Scientist: The target is an alpha/beta hydrolase fold-3 domain-containing protein from Aspergillaceae: MGPWFYFKVYILRLLTRLFAWLDRRGGPSRPPSPSLKVNIPSRLSASKGSFDVFFYFPPGYDRNYSKENGYPVVVNFHGGGYCVGHARDDERFIAELTSRGAVVASVNYRLAPESPYPVAIEDCLDALLYIWRNAASFQIDKHRTVLSGSSAGGHLAFASLLMLWKRMKDKTSGLIVHTWEPSKD

The starting minibinder is: MKIVKEFRKSPDILAELFRVARRLYPRPNELTIIILIRDKKRIRIFVVRINPETKELYIYEFRLR

Folding the sequences together gives this model.
Amino acid sequence: MGPWFYFKVYILRLLTRLFAWLDRRGGPSRPPSPSLKVNIPSRLSASKGSFDVFFYFPPGYDRNYSKENGYPVVVNFHGGGYCVGHARDDERFIAELTSRGAVVASVNYRLAPESPYPVAIEDCLDALLYIWRNAASFQIDKHRTVLSGSSAGGHLAFASLLMLWKRMKDKTSGLIVHTWEPSKD
Amino acid sequence: MKIVKEFRKSPDILAELFRVARRLYPRPNELTIIILIRDKKRIRIFVVRINPETKELYIYEFRLR
Repeated sequence: MGPWFYFKVYILRLLTRLFAWLDRRGGPSRPPSPSLKVNIPSRLSASKGSFDVFFYFPPGYDRNYSKENGYPVVVNFHGGGYCVGHARDDERFIAELTSRGAVVASVNYRLAPESPYPVAIEDCLDALLYIWRNAASFQIDKHRTVLSGSSAGGHLAFASLLMLWKRMKDKTSGLIVHTWEPSKD
Repeated sequence: MKIVKEFRKSPDILAELFRVARRLYPRPNELTIIILIRDKKRIRIFVVRINPETKELYIYEFRLR
């Protein structure tokens, strides 16, 4: 379903961008604008490219003053079936997080069909690793990390973390998975 | 939109989640990551712990009061 599928996806993208524009003008509250946009070169994917990460800083954030222990970070992955959507689509939810003192990084991962599986997962993990490598410069406490998502974004949160875990191996490490339930163990 | 209202009914949810996760996570060298899934009408929360030495991975679904 090559050209027909591409056509449907582009129409859906156009409609979702129009709805986002209308929502910003007429929605229940004014969504925040990003504090910073960073373009990240893709390092994990065989598909060379780059993607943007949109940062939203909490009230009272100042890059010039070190905050003791840093800020918690929420890395956000938007929905849209891996084919549509944008990192700014969740700004009203993001505002709820920044109002509670979190730095939010919303990932504009590359989309199918132009960038098929597993590119979106690789980009999300690349973004997480970038944030951790640069945690001090952003005043982020990497030990207080939340991954957030809905729909496809929820799947990306788990998939990127599992990809991280598999990439932590050395020559002697295997895949070791322990699950436990609070009521049973 | 509904998620925004649901989230506002539970203020300080991030602080509470990290406080509880510290009790579930007694070793200071383990990696702890919270996954917050926005469902249509609910927020689902998971705590993932990874031991960097053993490569063991633990997943908990955390239920709010």

Colleague: All the structures and binding outcomes here are computed, and none is measured.

Scientist: The first mutant is R38I/Y60R. Binder R38 forms a salt bridge with target D90, touches F93 and S150, and hydrogen-bonds to G149's backbone. Binder Y60 has no consistent contact. Would these edits make a poorer binder?

Colleague: No, it is predicted to be about as good, so the starting design remains the incumbent. I38 keeps the backbone bond and the packing, which suggests the salt bridge is dispensable.

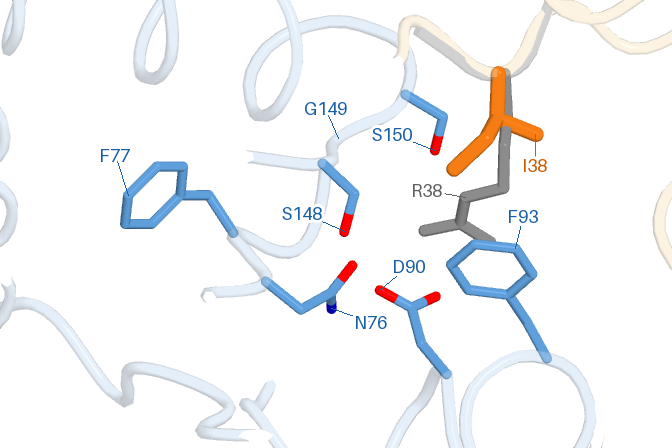
R38I is shown with the old side chain gray, the new one orange, and target residues, including D90, F93 and S150, blue. Dashes in these pictures mark polar contacts in a single prediction; the text goes by what most predictions agree on, which may be fewer bonds.

Scientist: Binder K55 hydrogen-bonds with target W165 and M168 and rests against K169. Does K55Y/Y60F bind less well than the incumbent?

Colleague: No, just as well in the model, and neither edit is kept. Y55 reproduces lysine's contacts and F60 finds no lasting partner, so the interface seems little changed.

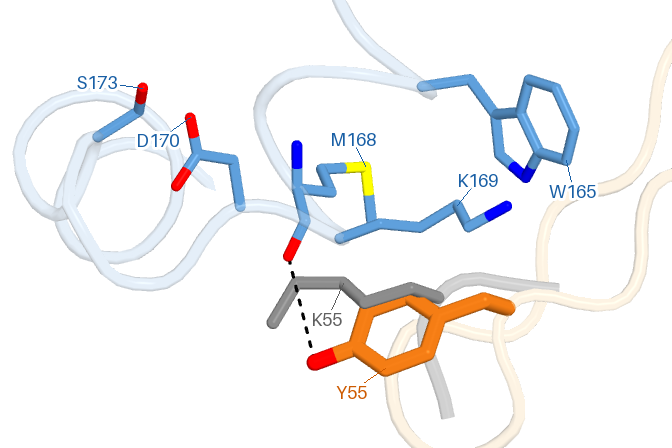
K55Y is shown beside target W165, M168 and K169.

Scientist: Nearby, binder L57 leans on target W165. Is K55G/L57I worth pursuing?

Colleague: Not for binding, which is predicted to be unchanged, so the incumbent stays. G55 loses target M168 and K169 but keeps its backbone bond to W165, which I57 also touches. The side chain at 55 probably contributes little.

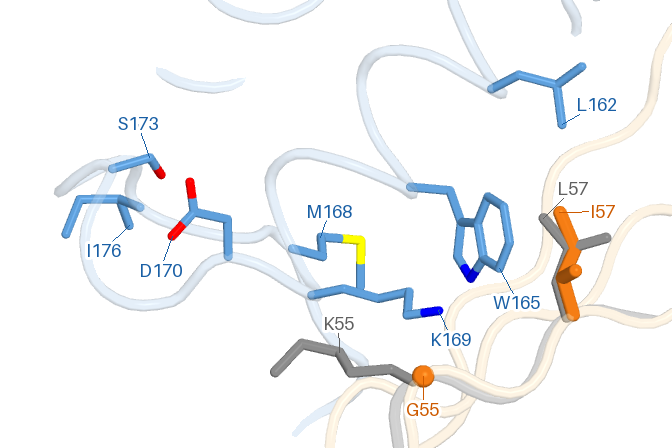
K55G/L57I is shown with target W165, M168 and K169.

Scientist: On the binder's first strand, I33 contacts target W132, L147 and L161, while L36 touches target S148 and pairs with the backbone of L147 and G149. Suppose I33W/L36V were present. Would binding suffer?

Colleague: Yes, predicted binding is far poorer. V36 retains its contacts, while W33 trades target L147 for T145 and L164. Tryptophan may be too bulky here, or valine too short, and the pair doesn't separate those explanations.

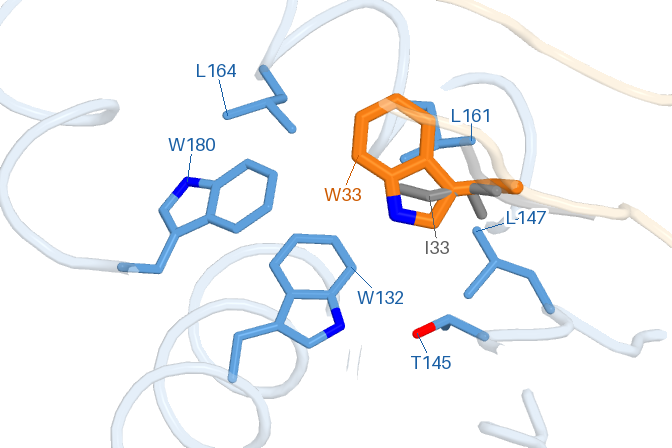
I33W is shown among target W132, L147, L161 and L164.

Scientist: Binder I50, on the second strand, lies against target W165 and M168, and binder P52, in a loop, grazes that methionine. Does I50V/P52E bind less well?

Colleague: No, it is expected to bind about equally, and the incumbent stands. Both positions keep their contacts, so a smaller hydrophobic residue at 50 and a charge at the fringe appear tolerable.

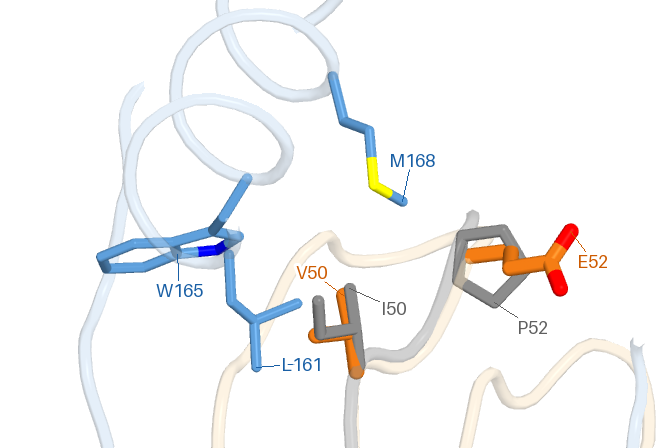
I50V/P52E is shown near target L161, W165 and M168.

Scientist: Binder loop residue S10 only brushes target R100, and A21, in the binder's second helix, has no stable contact. Is S10H/A21V worth pursuing?

Colleague: Yes, it is predicted to bind better and becomes the incumbent. Neither edited residue gains a contact, so there is no local explanation. Elsewhere, binder M1 reaches target P28, and binder V4 and F7 meet target F93, perhaps because the first helix settles differently.

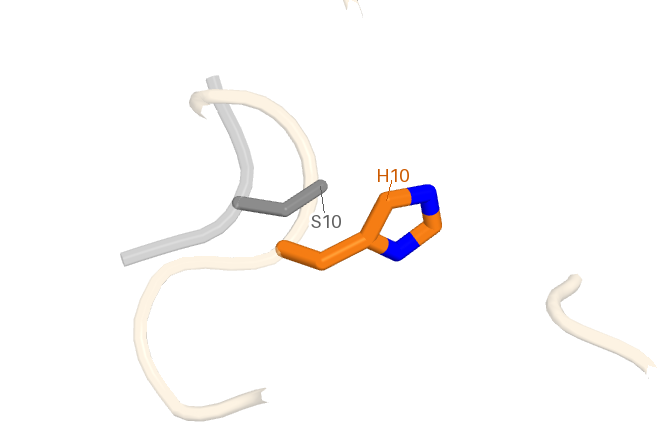
S10H is shown with no target residue near enough to draw.

Scientist: Binder I34 pairs with the backbone of target T145 and L147 and touches V146. Binder V48 touches target L161. Would I34W/V48W make a poorer binder?

Colleague: Yes, the prediction is poorer. W34 keeps its contacts and W48 adds target L164 and W165, but binder I35 loses target A157, and binder K55 loses its bond to target M168. The large rings may disturb neighboring packing.

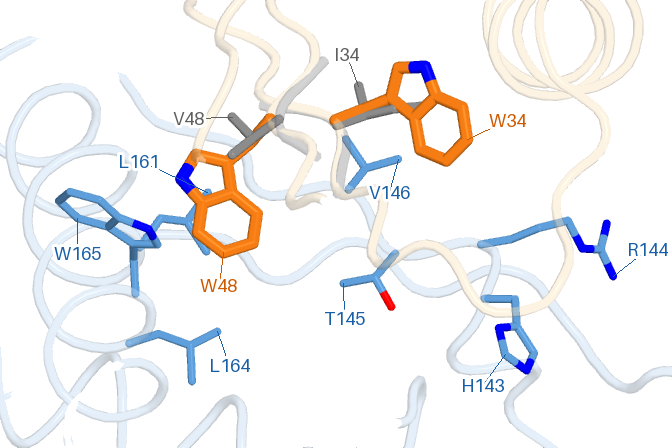
I34W/V48W is shown with target V146, L161, L164 and W165.

Scientist: In the incumbent, binder V4 touches target F93 and E96. Binder L57 contacts target W165 and L175 and pairs with I176's backbone. Does V4D/L57Q bind less well?

Colleague: Yes, less well in the model. D4 puts a negative charge beside target E96, and Q57 retains only target W165. Charge repulsion and a looser third binder strand could each contribute.

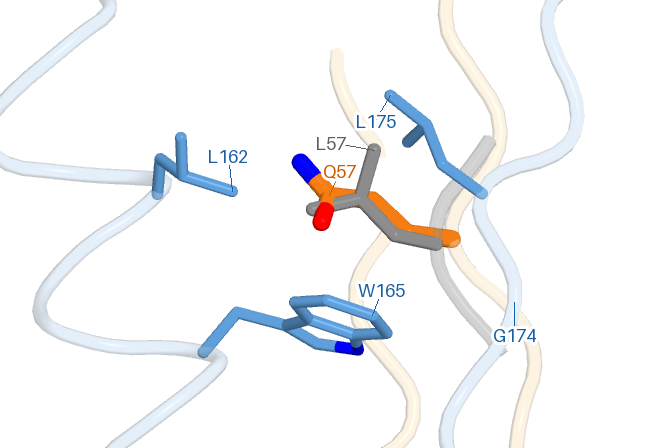
L57Q is shown beside target L162, W165 and L175.

Scientist: Binder L14, in the second helix, just reaches target L97, R100 and A102, and binder V48 sits against target L161. Is L14N/V48R worth pursuing?

Colleague: No, predicted binding is far worse. The binder can't be placed reliably, so there are no new contacts to interpret. Plausibly, polar or charged groups are costly to bury against these largely hydrophobic surfaces.

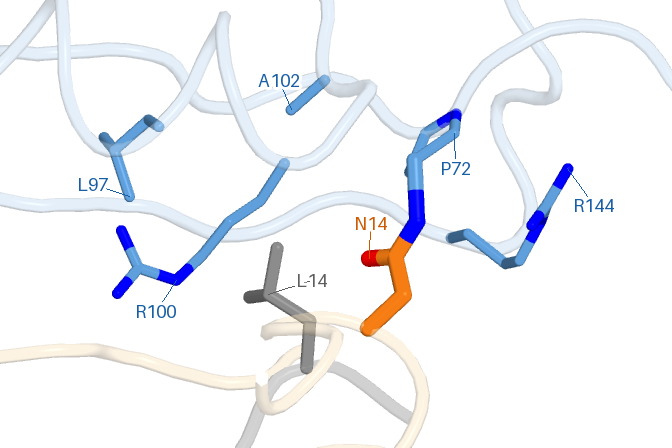
L14N is shown with target L97, R100 and A102.

Scientist: Suppose L14F/I34V were present, changing that same lightly engaged leucine and the isoleucine against target V146. Would the binder be poorer?

Colleague: No, better by prediction, and this mutant becomes the incumbent. F14 nestles among target P72, V74, L97, R100, A102 and V146, while V34 preserves the strand pairing. The ring probably fills a pocket that leucine leaves partly empty, though valine may share the credit.

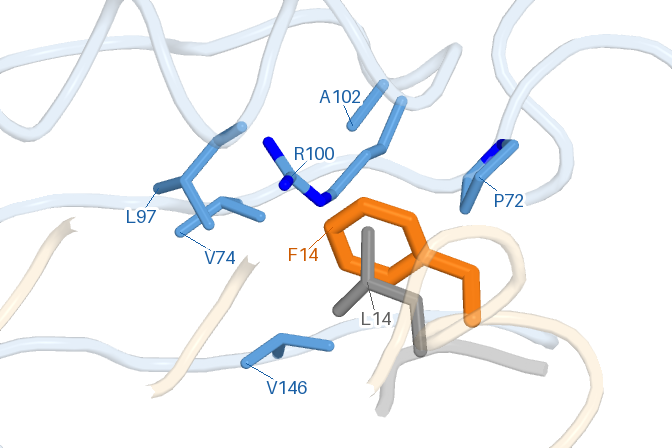
L14F is shown among target P72, V74, L97, R100, A102 and V146.

Scientist: Binder I13 now rests on target R100, and binder R38 has a hydrogen bond to target S150 besides its salt bridge with D90. Does I13T/R38W bind less well than the incumbent?

Colleague: Yes, computed binding is weaker. T13 loses its contact, W38 touches target D90 without a salt bridge, and the binder shifts, shedding first-helix contacts. Since isoleucine is tolerated at 38, tryptophan's bulk or the loss at 13 seems a likelier cause than the missing charge.

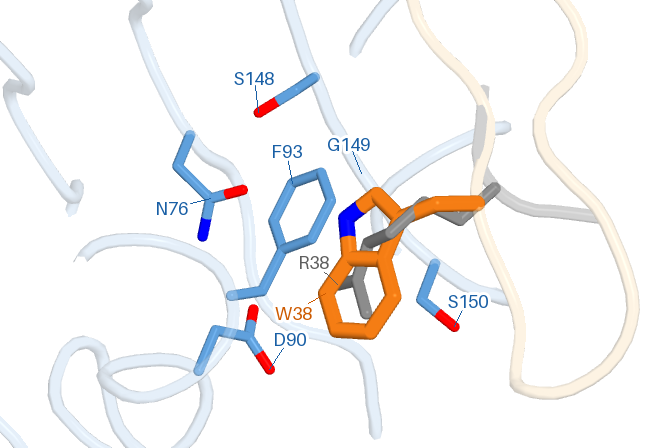
R38W is shown with target D90, F93, G149 and S150.

Scientist: Binder V4 touches target E96, and binder V34 lies against target V146. Is V4R/V34D worth pursuing?

Colleague: No, it is expected to bind far worse. Both positions keep their partners, but the binder moves, its I13 losing target R100 and its F14 losing target P72. I suspect aspartate, which suits strands poorly and brings a charge to a hydrophobic contact, though R4 may contribute.

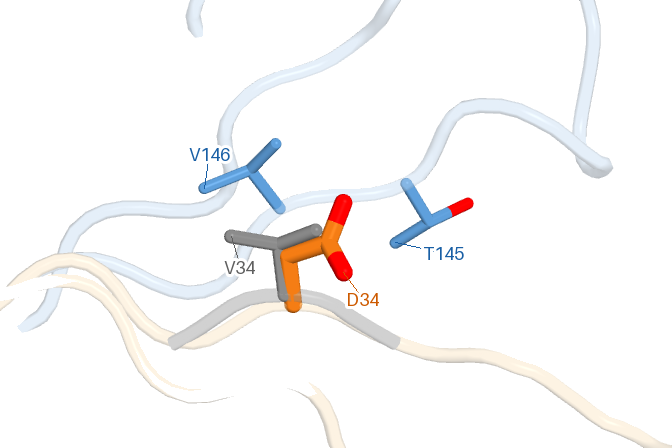
V34D is shown beside target T145 and V146.

Scientist: Binder P11, in a loop, skims target R100. Binder L36 touches target F93 and pairs with L147 and G149. With P11S/L36H, would binding be poorer?

Colleague: Yes, far poorer in the prediction. S11 has no lasting contact, while H36 keeps the pairing and adds hydrogen bonds to target S148. The binder shifts and its first helix loses contacts with target F93 and E96. Burying histidine may cost more than those bonds repay, or removing proline may loosen the loop.

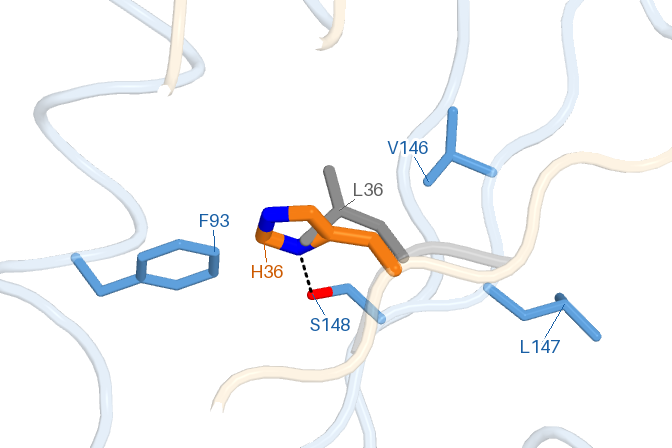
L36H is shown with target F93, L147 and S148.

Scientist: V34R/E61A changes the valine against target V146 and a third-strand glutamate that hardly reaches target H178 and W180. Does it bind less well?

Colleague: Yes, modelled binding is weaker. A61 makes no regular contact, and R34 keeps the backbone bonds, but binder F14 loses target V146. A long, charged side chain may disrupt that hydrophobic cluster.

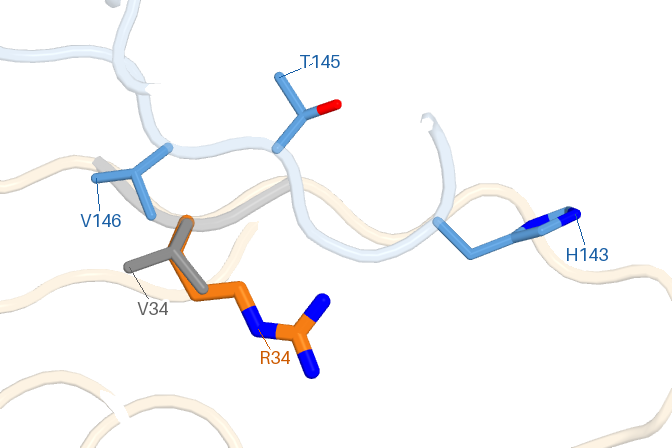
V34R is shown near target H143, T145 and V146.

Scientist: Binder F7 lies across target F93, E96, L97 and R100. Binder K55 bonds to target W165 and touches M168 and D170. Is F7Y/K55Y worth pursuing?

Colleague: No, it is predicted to bind worse. Y7 hydrogen-bonds to target E96's backbone but leaves F93, Y55 bonds to target K171, and the binder repositions. K55Y appears harmless in the earlier mutant, so suspicion falls on the hydroxyl at 7, although the backgrounds differ.

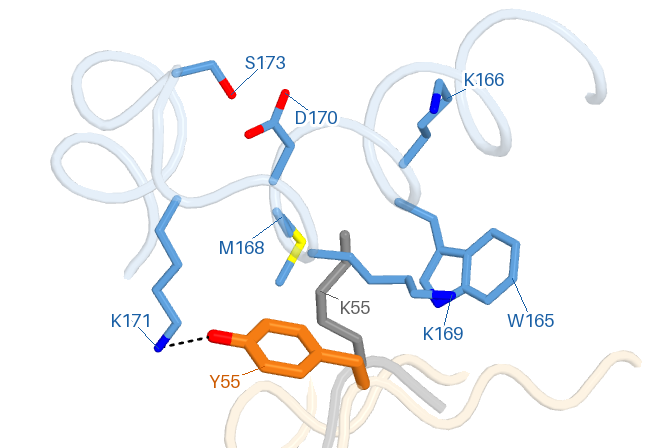
K55Y is shown with target W165, M168, K169 and K171.

Scientist: Binder F14 occupies the pocket around target V74 and L97, and binder L57 contacts target W165, L175 and I176. Suppose F14W/L57F were present. Would it be a poorer binder?

Colleague: No, about as good by prediction, so the incumbent stays. W14 keeps the pocket contacts, adds target G101 and bonds to R100's backbone. F57 exchanges target L175 and I176 for L161 and L162. Both sites seem to accept larger rings without net benefit.

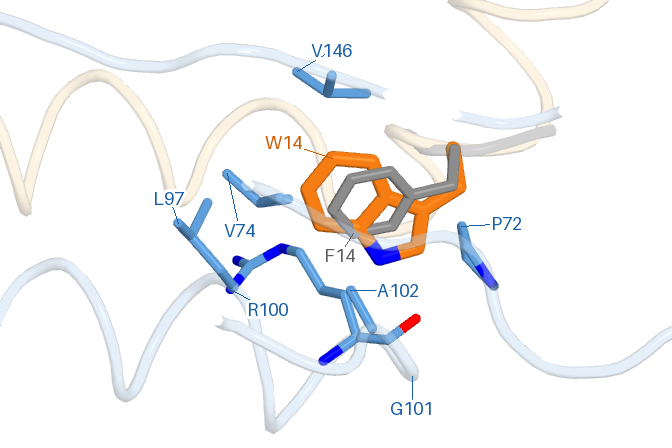
F14W is shown among target V74, L97, R100 and G101.

Scientist: Binder R23, in the second helix, touches target W180, and binder V34 still adjoins target V146. Does R23H/V34E bind less well than the incumbent?

Colleague: Yes, far less well in the model. H23 loses its contact, and although E34 keeps the pairing, binder H10 and I13 let go of target R100. Every mutant with a charge at 34 fares worse, which implicates that position, though each carries a second edit.

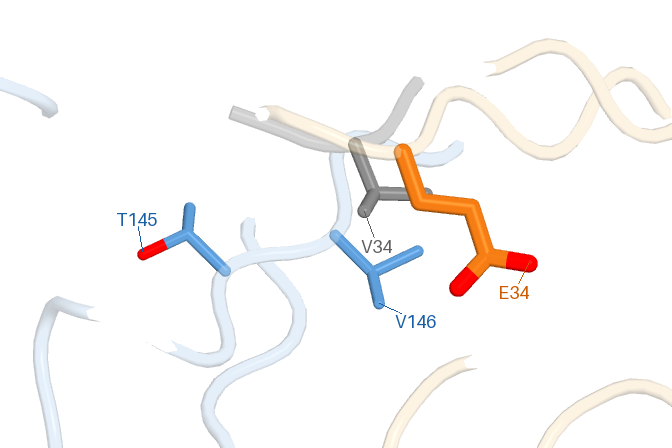
V34E is shown beside target T145 and V146.

Scientist: Which design is best overall?

Colleague: The one carrying S10H/L14F/A21V/I34V. It has a confidently modelled interface and is predicted to bind far better than the start: MKIVKEFRKHPDIFAELFRVVRRLYPRPNELTIVILIRDKKRIRIFVVRINPETKELYIYEFRLR

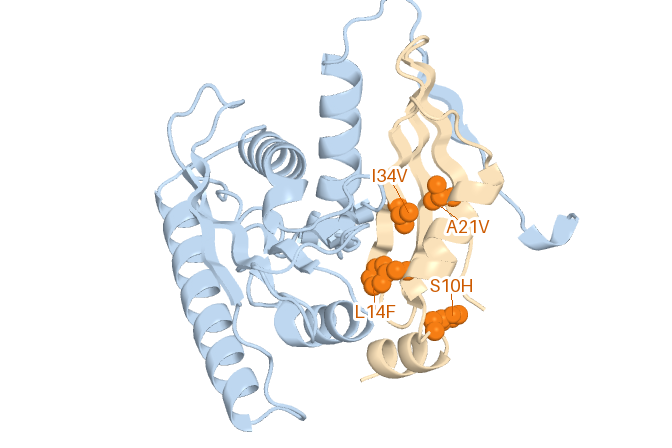
The final complex is shown with the target pale blue, the binder pale orange, and side chains that differ from the start as orange spheres.

Scientist: So what does this target want from a binder?

Colleague: The predictions favor a strand whose positions 34, 36 and 38 pair with the backbone of target T145, L147 and G149. Medium-sized hydrophobic side chains suit binder positions 33 to 37, with valine or isoleucine at 34. Binder F46, V48, I50 and L57 extend that surface over target F158, L161 and W165. On the binder's helices, the favored choices are an aromatic ring at 14, in the pocket by target V74, L97 and V146, and phenylalanine at 7, against target F93 and L97. Binder positions 52 and 55 look permissive, and 38 needs no salt bridge.

Allowing for the edits coming in pairs, the predictions argue against charge at binder position 34, tryptophan at 33, 34, 38 or 48, polar replacements at 14, 36, 48 or 57, and an acidic residue beside target E96. They favor snug hydrophobic packing over extra hydrogen bonds that come with a displaced binder.